# Refining a minibinder against an aminoglycoside phosphotransferase

The target was an aminoglycoside phosphotransferase from Comamonadaceae, or possibly one domain of it. Its site spanned helices and strands, with hydrophobic side chains bordered by charged ones.

Target sequence: MTTPSAVPAQPDPVAARTYLSQIGTHLGMPPDLLTSLQSGEPFVGPSGLLCRIHVRRDEDRWAAYPEVLLPLAAAELGGMDVPRLLGVQEQLIGGEGWLLGLMEDGGLLGLRPLQARHDAARVAADMDRGHLLARAALDALVPPGDPGASGAGPAAAPAAGAAP

Starting 87-residue minibinder: MRRREEEEDVELMIELLRAFLLLQDGDYDRFDELRERVEERFRRFAERHGLEEIYDIVEDAFSRESDPPRKIEPAARPLGPLWRRLR

In silico complex, binder last:
């Protein structure tokens, strides 16, 4: 193996297919979603939030961690209470071992655990926990009664020209 | 002008959220560049908002990335009571 500059930093999802299938089985995914999981595509989880599973090669073992995306983009942070956001982050990291982050390309806020797991059942358990944490974080960041997040089915965000 | 300080705080928050992902992804070169550029502002920002501990907690959590994998607790563990208070 030469330097990683030419080979993908992320493992080929096809090579991880069996591992991903085990994770999907523990999640109780129907065949349609299992196919999306095995392709590395994002999928909609039980909480209605977009999810994906990051897979990596950890020496001679597969490891993975889930990511749960919040419907909050960088542009929406300008109106947010900064101390509240940092308080949520403190509790995620210190209390749960998860991290709230913002994708480099200006995408959505996302939740990721600090550590990946080798055991497929534990990855699935992390995904389930991620949905609970994501809902709690969203509730803390966007108080109930705010119609802007997902409540009113906003005008098609792509048609508006600027994604939230 | 009240707007300038608030806009600087939001920009710093955005950079913090991106820095954490850089650190988690192991992109230490980009993380170090970001940290050197904004570290003094982070410290002052945290002091102004009473959040001095969050920076230390984050650094400690990422320093433990090299620790051996810990036993994984089952998913049956509920959310902590603090999350109910944040709402």
């Amino acid at each position: 193996m030469t330097t990683p500059s030419a080979v993908p930093a992320q493992p080929d999802p096809v090579a991880a297919r069996t591992y991903l299938s085990q994770i999907g089985t523990h999640l109780g995914m129907p065949p349609d979603l299992l196919t999306s999981l095995q392709s590395g595509e994002p999928f909609v989880g039980p909480s209605g939030l977009l999810c994906r599973i990051h897979v990596r090669r950890d020496e001679d073992r597969w490891a993975a961690y889930p990511e749960v995306l919040l419907p909050l983009a960088a542009a929406e942070l300008g109106g947010m209470d900064v101390p509240r956001l940092l308080g949520v982050q403190e509790q995620l990291i210190g209390g749960e071992g998860w991290l709230l982050g913002l994708m480099e390309d200006g995408g959505l806020l996302g939740l990721r655990p600090l550590q990946a797991r080798h055991d497929a059942a534990r990855v699935a358990a992390d995904m389930d926990r991620g949905h609970l944490l994501a809902r709690a974080a969203l509730d803390a960041l966007v108080p109930p009664g705010d119609p802007g997040a997902s409540g009113a089915g906003p005008a098609a965000a792509p048609a508006a020209g600027a994604a939230p | 002008m009240r707007r300038r300080e608030e806009e600087e705080d939001v920009e710093l928050m955005i950079e913090l959220l991106r820095a954490f992902l850089l650190l988690q992804d192991g992109d230490y070169d980009r993380f170090d560049e970001l940290r050197e550029r904004v570290e003094e502002r982070f410290r002052r920002f945290a002091e102004r908002h009473g959040l001095e501990e969050i920076y230390d907690i984050v650094e400690d959590a990422f320093s433990r990335e090299s620790d051996p994998p810990r036993k994984i607790e089952p998913a049956a563990r509920p959310l902590g009571p603090l999350w109910r208070r944040l709402r």

All structures and binding outcomes described here were computed, not measured. Each variant was made from the best design so far, called the parent, and compared with it. Mutations always refer to the binder.

## 1. L86T

Binder L86, in the C-terminal loop, rested against target V88 and Q91. Threonine left predicted binding about the same, and the parent stayed. In a shifted pose, it hydrogen-bonded to the target's P42 backbone and touched F43 and L50, perhaps trading one patch for a comparable one.

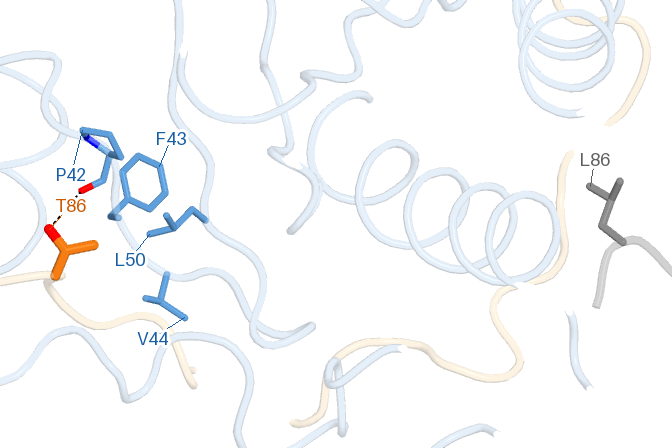
L86T, with the old side chain gray, the new one orange, and target P42, F43, V44 and L50 blue. In every panel, a dashed line is a polar contact in that particular model; the description keeps to bonds found in a majority of the models.

## 2. L17V and A75V

In the binder's first helix, L17 touched target L100 and G101 and shared a backbone hydrogen bond with L102. Binder A75 had no steady partner. The calculation disfavored the pair, and no reliable pose emerged. Shorter, beta-branched valine may have fitted the target strand poorly at position 17, though neither mutation was tested alone.

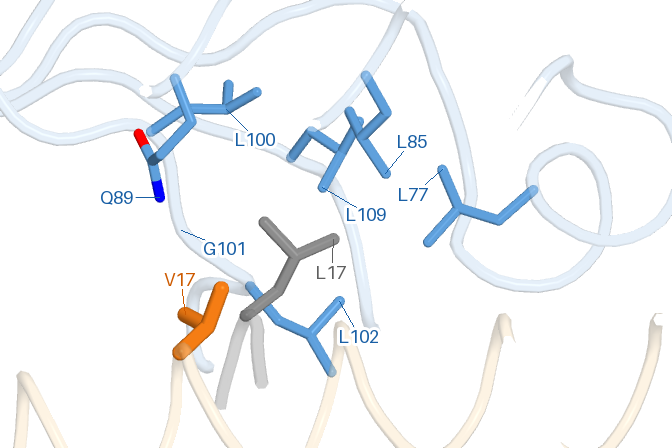
L17V with target L100, G101 and L102.

## 3. Q24R

Binder Q24, also in the first helix, contacted target L99 and R112 and hydrogen-bonded to the P113 backbone. Arginine was predicted to impair binding. The binder could not be placed with confidence, possibly because a longer, positive side chain sat badly beside target R112.

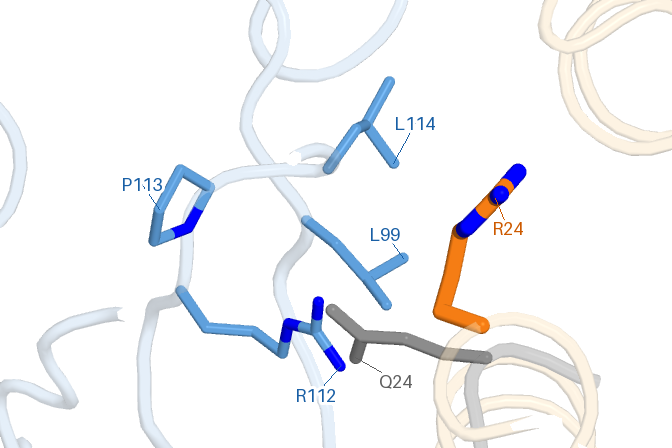
Q24R with target L99, R112, P113 and L114.

## 4. L21I

On the same helix, L21 lay against target G101, L102, M103 and R112. This variant was predicted to bind better and became the parent. Isoleucine kept all those partners except L102, while binder W83 gained target A140. Its branching may have suited the strand surface, though the contacts offered no clear explanation.

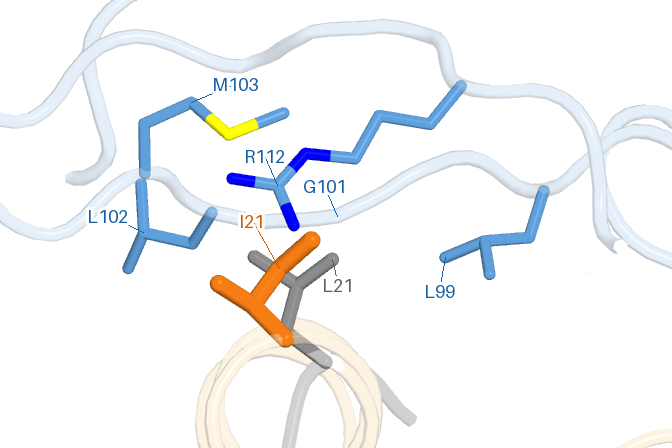
L21I with target G101, L102, M103 and R112.

## 5. W83V

Binder loop residue W83 covered target V88, Q91, L92, A136, A137 and A140. Valine was about equal by the score and was not kept. It had no lasting contact, but the pose moved, and binder Q24 and D25 gained hydrogen bonds to the target's L114 backbone and H54, respectively. These may have offset the loss.

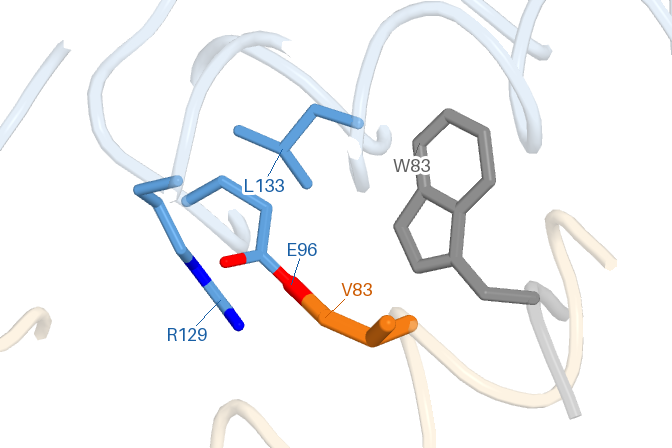
W83V with target E96, R129 and L133.

## 6. S63T and E65S

Neither S63, in the binder's third helix, nor E65, in the following loop, steadily touched the target. Predicted binding hardly changed, so the parent remained. The new S65 hydrogen-bonded to target R56 and D58, while T63 stayed free. Exposed hydrogen bonds often add little because they replace bonds to water, which may have applied here.

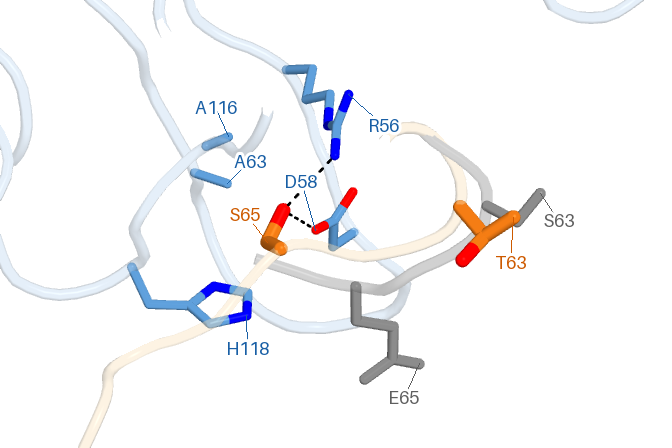
E65S and S63T with target R56, D58 and H118.

## 7. R18W and L86E

Binder R18, in the first helix, leaned on target L102, and binder L86 touched target A140. Together the mutations were expected to hurt. In the altered pose, tryptophan only grazed L102, glutamate found no partner, and binder W83 left target V88 and Q91. Lost packing was a plausible cause, attributable to either mutation.

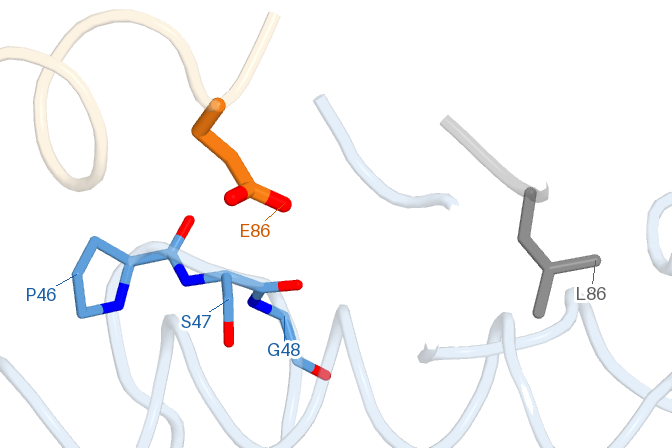
L86E with target P46, S47 and G48.

## 8. I14V and L79Y

The binder's first helix met target L77 through I14, while loop residue L79 skimmed the surface around target R129 and L133. The variant was inferior by the score. Tyrosine reached another target patch, including F43 and P46, and hydrogen-bonded to D128, but valine only brushed L77 and L102. The shifted pose apparently gave up more than it gained.

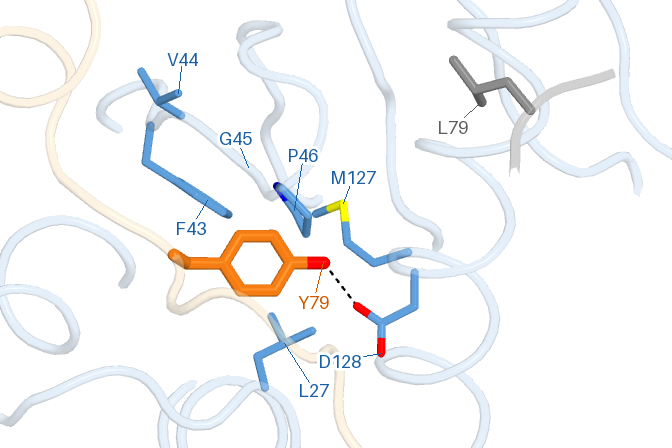
L79Y with target L27, F43, P46 and D128.

## 9. R43K and I72E

Binder R43, in the second helix, had no steady contact, and loop residue I72 lightly touched target R117 and R122. The calculation favored the pair, and both were carried forward. Neither new side chain held onto the target, so direct contacts did not explain the gain. Longer-range attraction between glutamate and those arginines was one possibility.

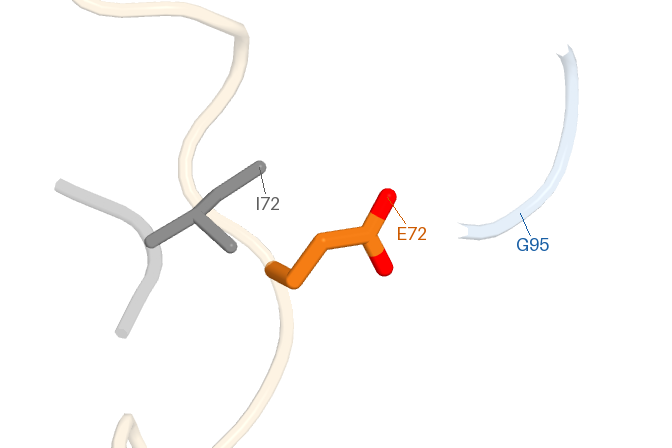
I72E with target G95.

## 10. H49P and R85A

Binder H49, late in the second helix, contacted target L86, and loop residue R85 grazed target Q91. The variant was predicted to bind worse. Neither replacement engaged the target, and the pose changed. Proline may have distorted the helix, although the alanine's contribution could not be separated.

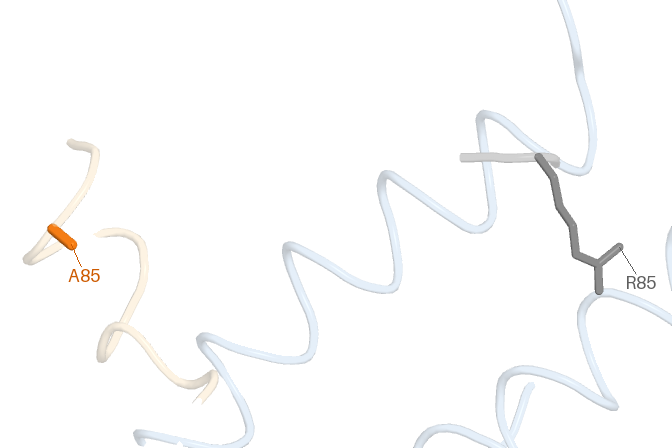
R85A, with no target residue close enough to draw.

## 11. D27M and L82F

In the binder's loops, D27 sat near the like-charged target E104, and L82 touched target Q91. The calculation found little difference, and neither mutation was retained. Methionine removed the charge pairing, while phenylalanine skimmed target V44 and P46. Any relief may have been cancelled when binder R77 lost its salt bridge to target E96.

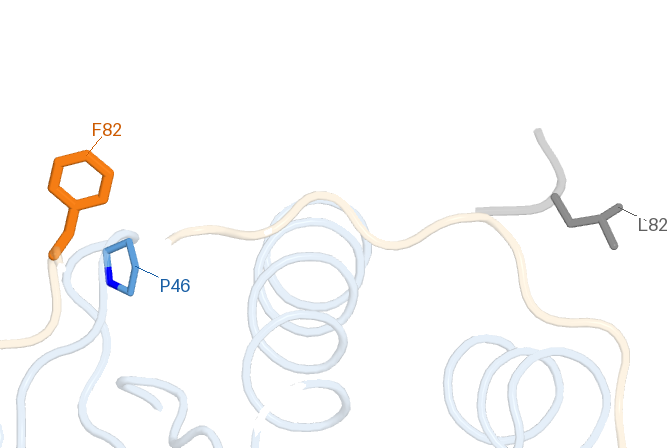
L82F with target P46.

## 12. R18E and L82F

The parent's R18 and L82 touched target L102 and Q91, respectively. This combination was predicted to impair binding. In a shifted pose, glutamate still reached target L102 and phenylalanine met P46. Since L82F had been tolerated alongside D27M, suspicion fell on the charge reversal, which may have repelled target E104.

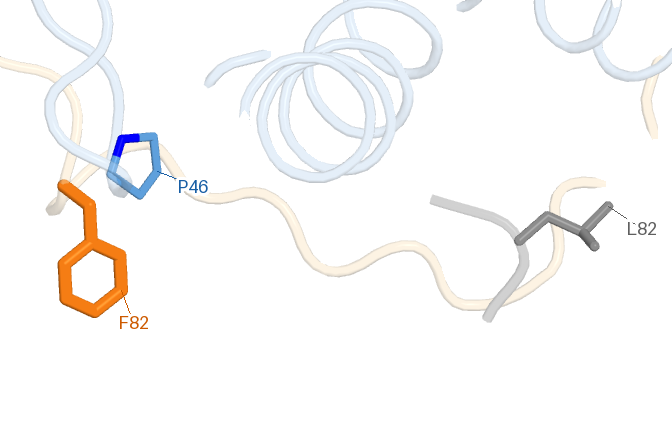
L82F beside target P46.

## 13. A61I

Binder A61, in the third helix, sat against target L114. Isoleucine was predicted to improve binding, making this the new parent. It contacted target I93 instead, and the binder resettled, bringing its V10 and I14 onto target L77 and A74 while losing some other contacts. The larger side chain probably filled the hydrophobic interface better.

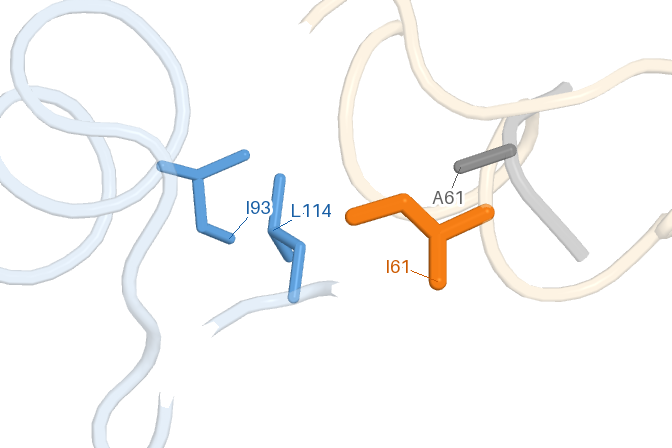
A61I with target I93 and L114.

## 14. I54S and E65F

Also in the third helix, I54 nestled against target L86, Q89 and E90, while binder E65 had no stable partner. The calculation disfavored this variant. The pose shifted, with serine touching target L86 and hydrogen-bonding to E90, and phenylalanine unengaged. The polar bond probably could not replace isoleucine's nonpolar bulk, though E65F may have contributed.

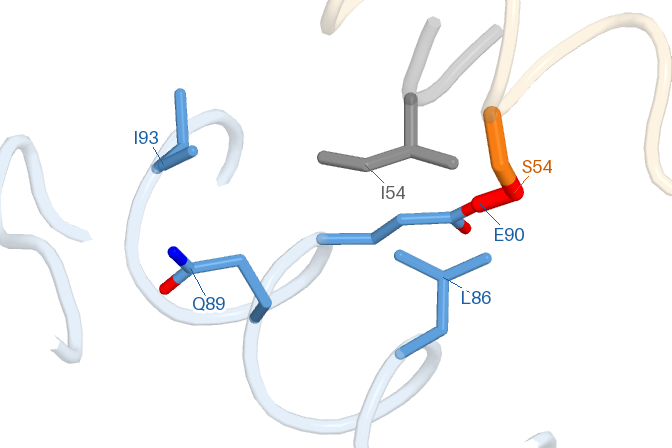
I54S with target L86, Q89, E90 and I93.

## 15. F20Y and D25Y

In the first helix, F20 lay on target I93 and L99, while D25 hydrogen-bonded to target H54 and formed a salt bridge with R112. The variant was predicted to bind far worse and gave no trustworthy pose. Burying a hydroxyl, losing the salt bridge, or both could have been responsible.

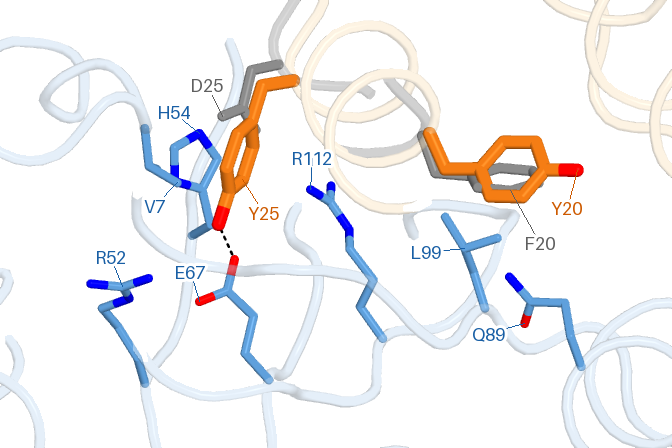
D25Y and F20Y with target H54, Q89, L99 and R112.

## What the predictions favored

The best design was variant 13, carrying L21I, R43K, A61I and I72E. It was predicted to bind far better than the start, with a confidently modelled interface.

Final sequence: MRRREEEEDVELMIELLRAFILLQDGDYDRFDELRERVEERFKRFAERHGLEEIYDIVEDIFSRESDPPRKEEPAARPLGPLWRRLR

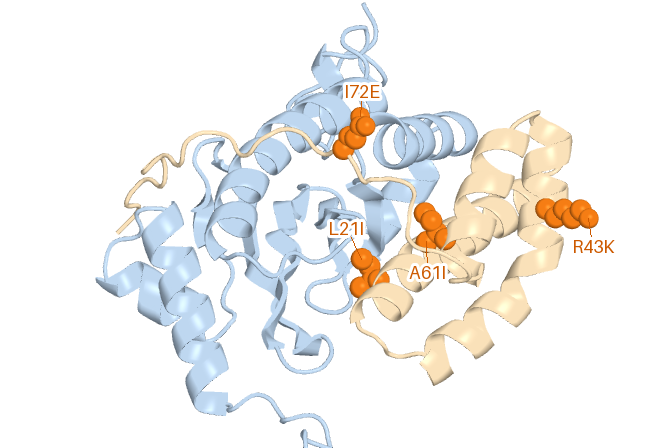
The final complex, with the target pale blue, the binder pale orange and the mutated side chains as orange spheres.

The predictions favored a hydrophobic first helix, with binder V10, M13 and I14 against the target's helices and binder L17, F20 and I21 on its L99–M103 strand. Binder F45, I54, I57 and I61 extended this face along the target helix from V82 to I93. Isoleucines at 21 and 61 were the only individually isolated gains.

At the polar edge, the favored design kept a neutral hydrogen-bonding Q24, an acidic D25 facing target H54 and R112, and basic R18 and R30 facing target E104. The binder's C-terminal loop changed partners readily and seemed less important.

The calculations argued against arginine at binder position 24. Less directly, through paired mutations, they discouraged smaller side chains at 14, 17 and 54, loss of arginine at 18, proline at 49, and tyrosines at 20 and 25.